# Fitting a minibinder to an XRE family regulator

A site built from helices and loops poses a double chemical problem: a binder must fit its contours and make up for the water it displaces from polar groups. Here the target is an XRE family transcriptional regulator from Bacilli, and the binder is a helical miniprotein of 92 residues.

Target sequence: MRLGALLQACRIKSGMSQEDLAAQMNRSQTCISKYENNRKPPDIFTFMEWFKQTNTQEIGMMLTQQMMSGMDIGAIVQSLMPIVGGFGWWFFL

Starting binder: SPSPAEELAESIAKIKANVKALAKLFKEIDELLKEKGLDEVRKQLAALKKKVEKEVKKAKTPAEKKKLAKALRKGVGVLIIIKIFLEMAADN

The two are predicted to dock like this:
Amino acid sequence: MRLGALLQACRIKSGMSQEDLAAQMNRSQTCISKYENNRKPPDIFTFMEWFKQTNTQEIGMMLTQQMMSGMDIGAIVQSLMPIVGGFGWWFFL
Amino acid sequence: SPSPAEELAESIAKIKANVKALAKLFKEIDELLKEKGLDEVRKQLAALKKKVEKEVKKAKTPAEKKKLAKALRKGVGVLIIIKIFLEMAADN
Repeated sequence: MRLGALLQACRIKSGMSQEDLAAQMNRSQTCISKYENNRKPPDIFTFMEWFKQTNTQEIGMMLTQQMMSGMDIGAIVQSLMPIVGGFGWWFFL
Repeated sequence: SPSPAEELAESIAKIKANVKALAKLFKEIDELLKEKGLDEVRKQLAALKKKVEKEVKKAKTPAEKKKLAKALRKGVGVLIIIKIFLEMAADN
């Protein structure tokens, strides 16, 4: 799995440009781009701040669980079903 | 600051781009679910796709289109996340 794609998806969900997130994290846009393109591995503090600034801490917890123990496909779907439901809800907000 | 006409054009462009991205994601996720035999989840995904198509048709005013553009962007992000976790799953 490419962590860069996950980080980018979190940023896209939040509506932040790379420049917006860079400003929030006190980083350069180039640095954000390198993380999203798998050119630089983020340390744990960068991960935590990324999920905080993109308001996706639940995704950070799921990633940690997957990396530590793995999740079968059923568990992944169940964990994401509230997010899918939220996807339907945000059409009405 | 953009004018009302510029905001509307931006919303329309975002809607078009995000609809295209969502269509690709719906197809890719359905293929992953089909490979893993998750037919009940595939039905839920199909229902969501139909709801998205309905909401795209409903948005008429500039305000509605702006709100739709944001909703579709959120949807793109959510579906990418779903796809990544499905790809991480053991094929068992």

All structures and binding outcomes here are computer predictions, not measurements. Each mutant carries one substitution in the reference, meaning the best binder so far. The first reference is the starting binder, which has no reliable placement on the target.

## 1. K36F

Problem: What happens when phenylalanine replaces Lys36 in binder helix 1?

Solution: Predicted binding is improved, and K36F is carried forward. The binder now takes a defined position, with Phe36 against target Ile73. An aromatic ring probably suits this nonpolar partner better than a charged side chain does.

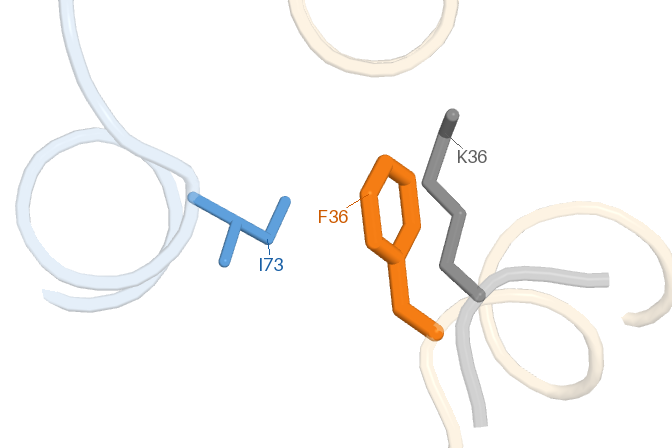
K36F beside target Ile73, with the old side chain gray, the new one orange and target residues blue. Each close-up shows one of several predicted models, with close polar atoms joined by dashes; the text goes by what most predictions agree on, which may be fewer bonds.

## 2. V41L

Problem: How does leucine compare with Val41 in binder helix 2?

Solution: The mutant is predicted to bind more weakly. Valine rests on target Met81, whereas leucine leaves the binder's placement uncertain. Both are hydrophobic, so length or branching may be responsible.

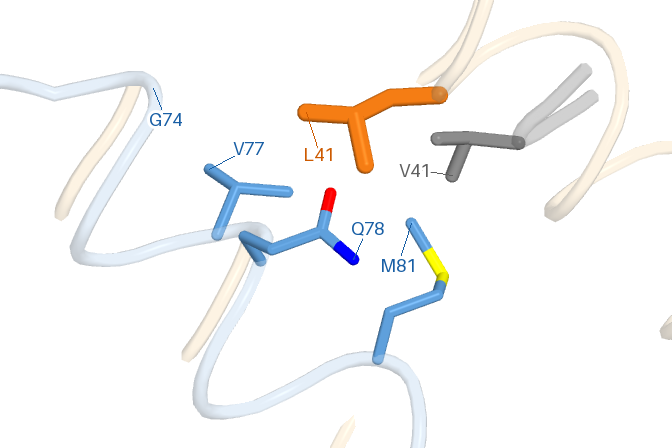
V41L near target Val77, Gln78 and Met81.

## 3. F85G

Problem: What if Phe85 in binder helix 3 becomes glycine?

Solution: Predicted binding is greatly reduced. The ring lies against target Ile59, Met62 and Leu63, and without it no convincing complex forms. Glycine probably leaves this greasy patch uncovered and may also loosen the helix.

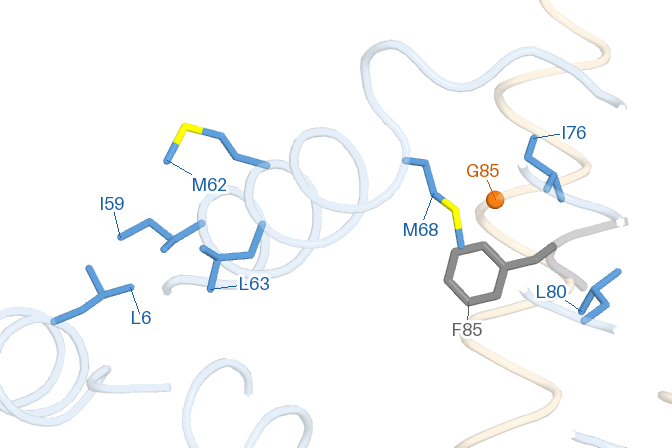
F85G with target Ile59, Met62 and Leu63.

## 4. F85W

Problem: What does the larger ring of tryptophan do at binder position 85?

Solution: It is predicted to be very harmful. The defined fit against target Ile59, Met62 and Leu63 is lost. Aromatic character alone seems insufficient, perhaps because the indole is too bulky.

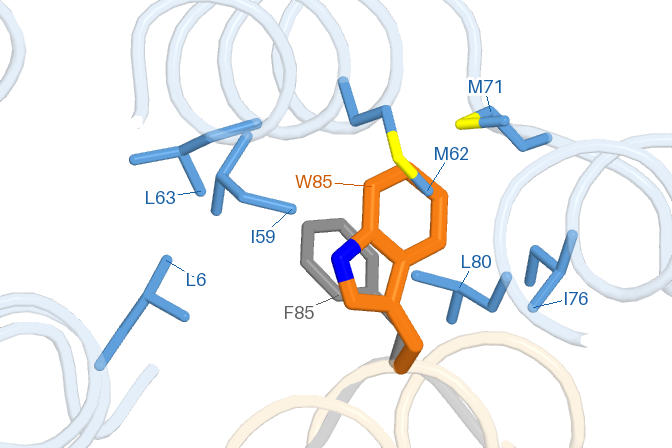
F85W laid onto the reference pose, near target Ile59, Met62 and Leu63.

## 5. F85D

Problem: How does aspartate fare in place of binder Phe85?

Solution: This mutant is predicted to bind far more weakly and cannot be placed reliably. Burying a carboxylate among phenylalanine's nonpolar partners would probably strip away its water without compensation.

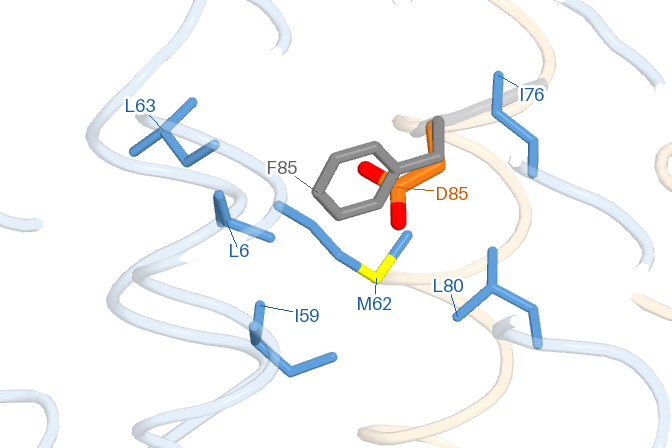
F85D overlaid on the reference pose, among target Leu6, Ile59 and Leu63.

## 6. G77E

Problem: What follows when Gly77 in binder helix 3 becomes glutamate?

Solution: Predicted binding is sharply reduced. Glycine just grazes target Ala9, Ile12 and Lys13, while the mutant has no settled position. Such light contact may reflect a close approach with little room for a side chain.

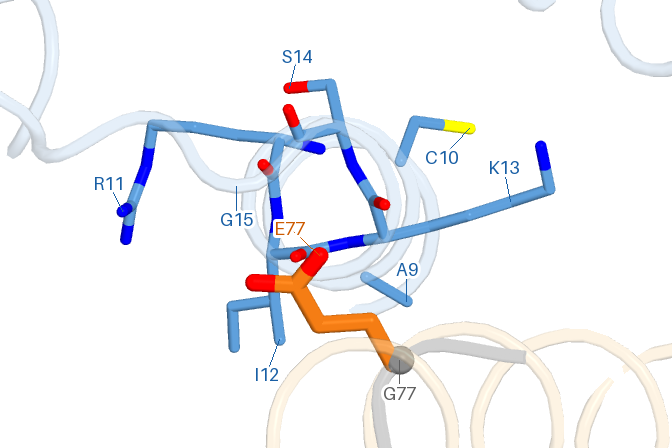
G77E laid onto the reference pose, facing target Ala9, Ile12 and Lys13.

## 7. F85V

Problem: What is the effect of a smaller hydrophobe, valine, at binder position 85?

Solution: F85V is predicted to be very harmful, leaving no dependable model of the complex. Valine is probably too short to span target Ile59, Met62 and Leu63 as phenylalanine does.

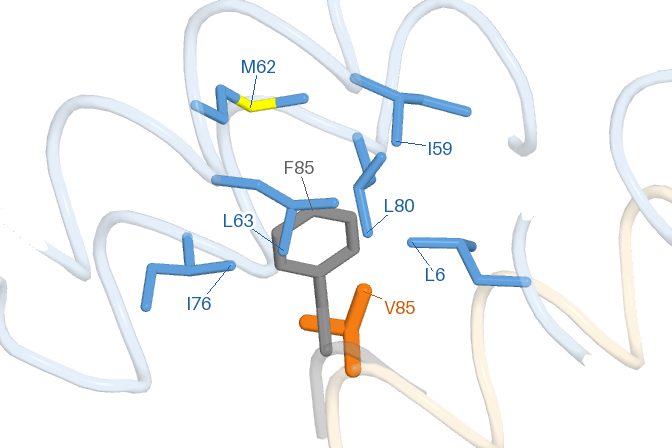
F85V with target Ile59, Met62 and Leu63.

## 8. G77I

Problem: How does nonpolar isoleucine compare with binder Gly77?

Solution: The mutant is predicted to bind much more weakly. The defined approach to target Ala9, Ile12 and Lys13 disappears again. Since charged and nonpolar replacements both do badly, bulk is the likelier cause.

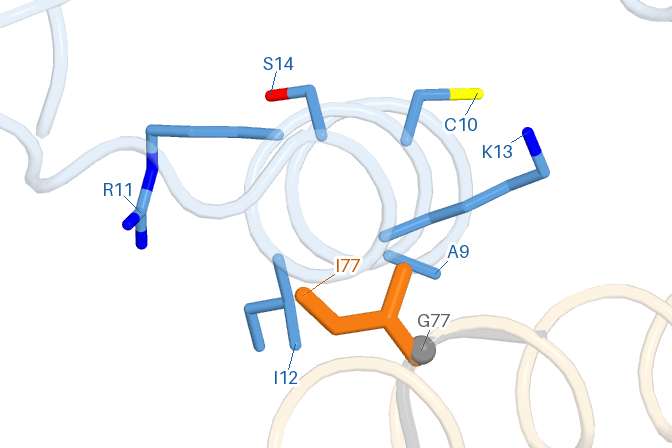
G77I overlaid on the reference pose, beside target Ala9, Ile12 and Lys13.

## 9. I84L

Problem: What if Ile84 in binder helix 3 becomes its isomer, leucine?

Solution: Predicted binding is greatly reduced. Isoleucine nestles against target Ala5 and Leu6, but leucine yields no clear arrangement. With size unchanged, the position of the branch appears to matter.

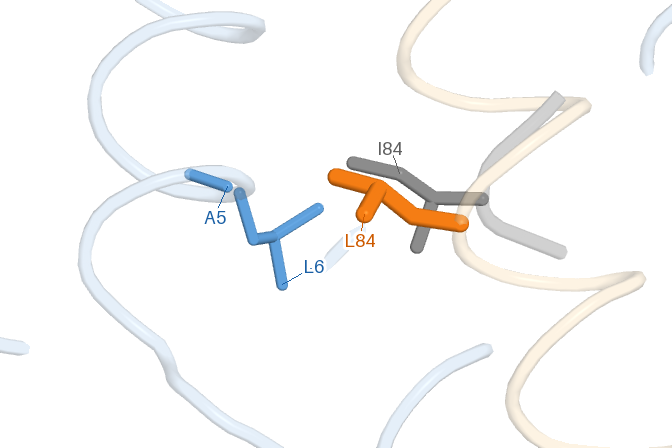
I84L beside target Ala5 and Leu6.

## 10. Q44K

Problem: What does lysine do in place of Gln44 in binder helix 2?

Solution: It is predicted to be very harmful. Glutamine only brushes target Met81, Val84 and Gly85, yet the mutant has no reliable placement. These faint contacts do not explain so large an effect.

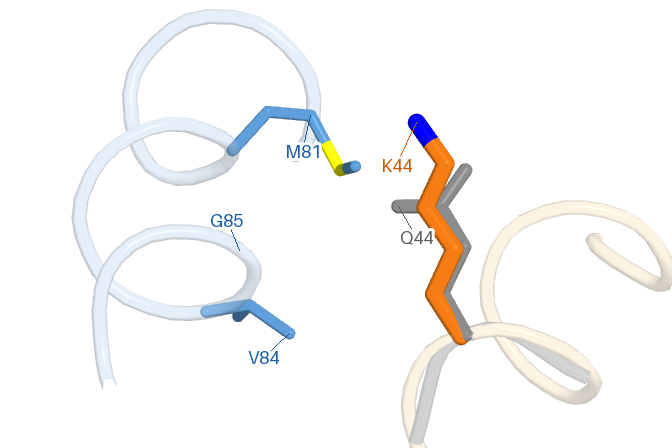
Q44K near target Met81, Val84 and Gly85.

## 11. I81F

Problem: How does phenylalanine fare in place of Ile81 in binder helix 3?

Solution: The mutant is predicted to bind far more weakly, and its position is unresolved. Isoleucine sits among target Leu6, Ala9, Cys10, Lys13 and Ile59, surroundings probably too tight for a rigid ring.

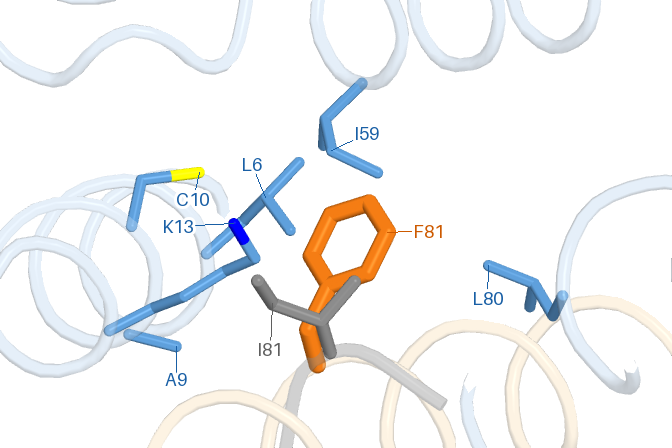
I81F laid onto the reference pose, among target Leu6, Ala9, Cys10, Lys13 and Ile59.

## 12. V78L

Problem: What happens when Val78 in binder helix 3 becomes leucine?

Solution: Predicted binding is reduced. Valine meets target Lys13 and Phe87, while leucine gives no trustworthy fit. Extra aliphatic bulk seems a poor match for this spot.

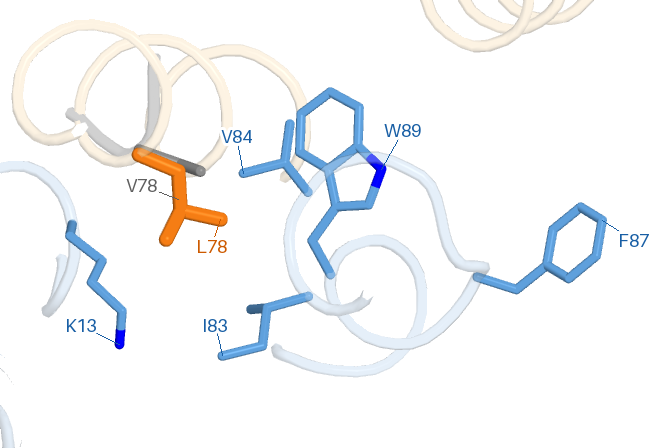
V78L with target Lys13 and Phe87.

## 13. F36M

Problem: How does methionine compare with binder Phe36?

Solution: F36M is predicted to be very harmful. Without the ring on target Ile73, placement is uncertain, as it is with lysine. A broad, rigid face may serve better here than a flexible chain.

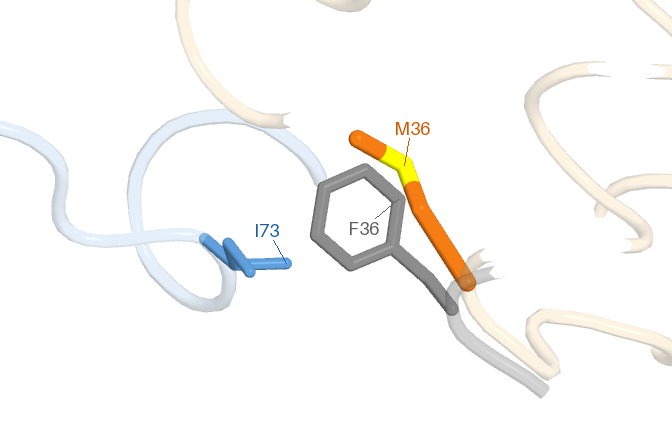
F36M beside target Ile73.

## 14. V78H

Problem: What does histidine do at binder position 78?

Solution: The mutant is predicted to bind far more tightly and becomes the reference. His78 keeps valine's contact with target Lys13, trades target Phe87 for Phe91, and hydrogen-bonds to the backbone of target Leu80. A flat ring that both packs and bonds plausibly explains the gain.

Elsewhere, binder Val41, Gln44 and Phe85 gain packing against target Val77, Val84 and Ile76, respectively, while binder Ala71 leaves target Phe91.

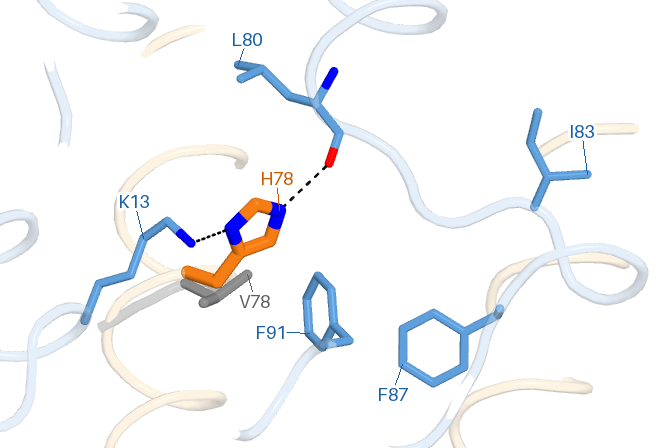
V78H among target Lys13, Leu80, Phe87 and Phe91.

## 15. I81N

Problem: What if binder Ile81 becomes asparagine?

Solution: Predicted binding is sharply reduced, with no well-defined complex. Isoleucine's largely nonpolar surroundings now include target Leu80, and an amide buried there would probably lack hydrogen-bond partners.

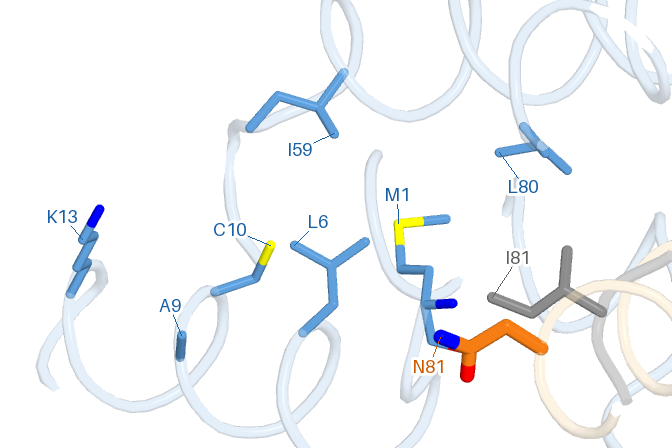
I81N among target Leu6, Cys10, Ile59 and Leu80.

## 16. K51E

Problem: What follows when glutamate reverses the charge of Lys51 in binder helix 2?

Solution: K51E is predicted to be helpful and joins the reference. Lysine has no consistent target partner, whereas Glu51 lies against target Gly88 and hydrogen-bonds to the backbone of target Trp89. A carboxylate can accept a bond from a backbone NH, which lysine's amino group cannot. This may outweigh the lost contact between binder Gln44 and target Val84.

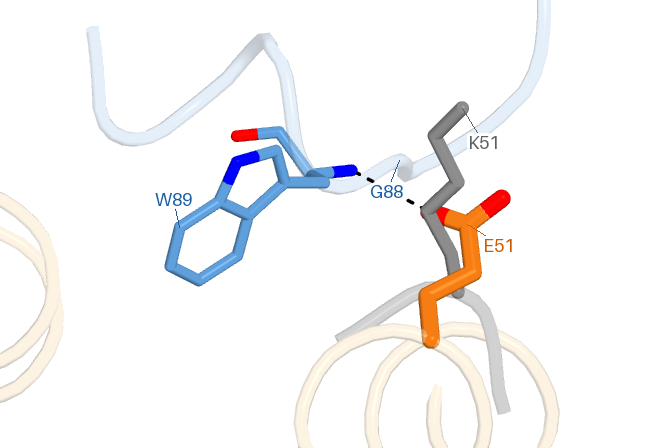
K51E beside target Gly88 and Trp89.

## 17. H78N

Problem: How does asparagine compare with binder His78?

Solution: The mutant is predicted to bind much more weakly. Asn78 still touches target Lys13 and Phe91 and hydrogen-bonds to both, the latter through its backbone, but the bond to target Leu80 is gone.

Binder Val41 loses target Val77 and Met81, and binder Lys74 loses target Lys13. New packing on target Trp89, Phe91 and Phe92 apparently cannot compensate. Where a hydrogen bond forms may matter more than adding others.

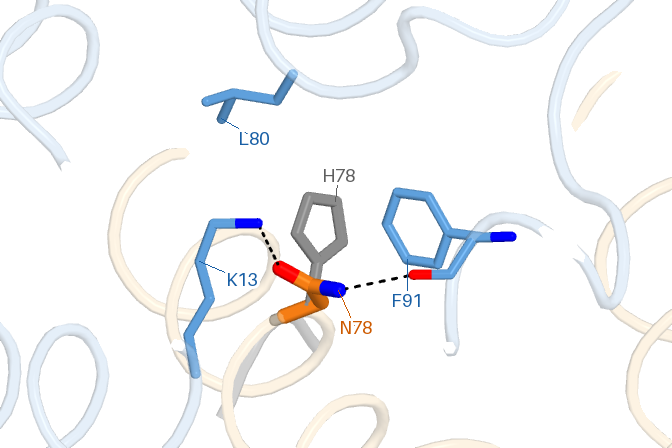
H78N with target Lys13, Leu80 and Phe91.

## 18. G75S

Problem: What happens when Gly75 in binder helix 3 becomes serine?

Solution: Predicted binding is essentially unchanged, and the reference keeps glycine. A glancing contact moves from target Phe92 to Leu93 as the binder shifts. Among other exchanges, binder Gln44 gains a hydrogen bond to target Gln78 while binder Leu48 loses target Phe87. Gains and losses seem to cancel.

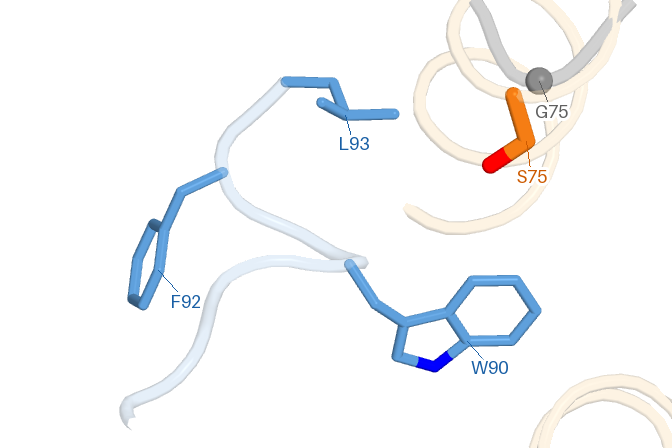
G75S near target Trp90, Phe92 and Leu93.

## 19. Q44R

Problem: What does arginine do at binder position 44?

Solution: Q44R is predicted to be harmless but brings no clear gain, so it is not kept. Glutamine now skims target Ile83, Gly86 and Phe87. Arginine hydrogen-bonds to the target backbone at Gln78 and Met81 and rests against target Met81 and Ile83.

Other packing rearranges, and lost contacts with target Ile73, Leu80 and Phe87 may offset these bonds. Q44K belongs to a different reference, so the two give no simple rule about charge.

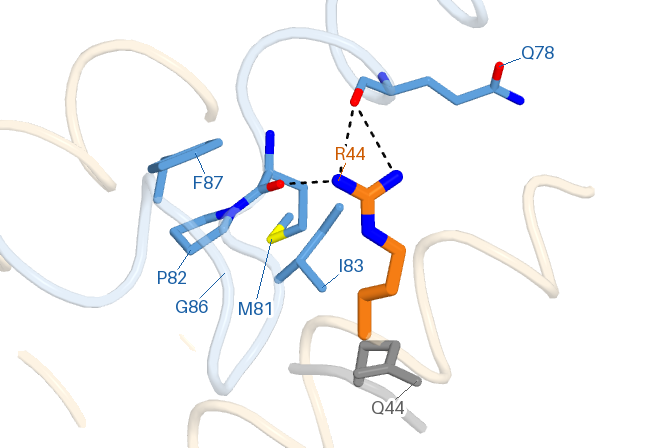
Q44R near target Gln78, Met81 and Ile83.

## What this target wants

The best design combines K36F, V78H and K51E and is predicted to bind far more tightly than the start.

Final binder: SPSPAEELAESIAKIKANVKALAKLFKEIDELLKEFGLDEVRKQLAALKKEVEKEVKKAKTPAEKKKLAKALRKGVGHLIIIKIFLEMAADN

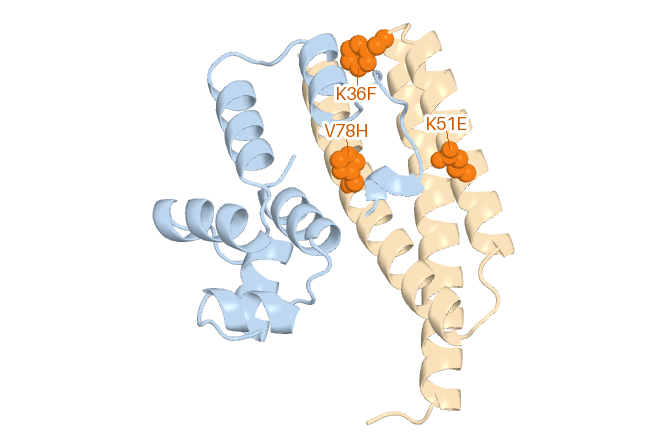
The final complex, with the target pale blue, the binder pale orange, and the K36F, K51E and V78H side chains as orange spheres.

The predictions favor a closely fitted hydrophobic face on binder helix 3. Its Ile81, Ile84 and Phe85 together cover the target patch around Leu6, Ile59 and Leu63, while binder Gly77 probably allows a close approach.

Around that core, they favor an aromatic ring at binder position 36 against target Ile73, and compact valine at binder position 41. The preferred polar residues reach the target backbone: binder His78 to target Leu80, and binder Glu51 to target Trp89. The binder also tolerates serine at 75 and arginine at 44.

The predictions argue against bulk at binder position 77, polar groups or larger rings at 81 and 85, a smaller residue at 85, asparagine at 78 and lysine at 44. Even conservative changes, such as leucine at 41, 78 or 84 and methionine at 36, reduce predicted binding, which suggests that this site selects for shape as well as hydrophobicity.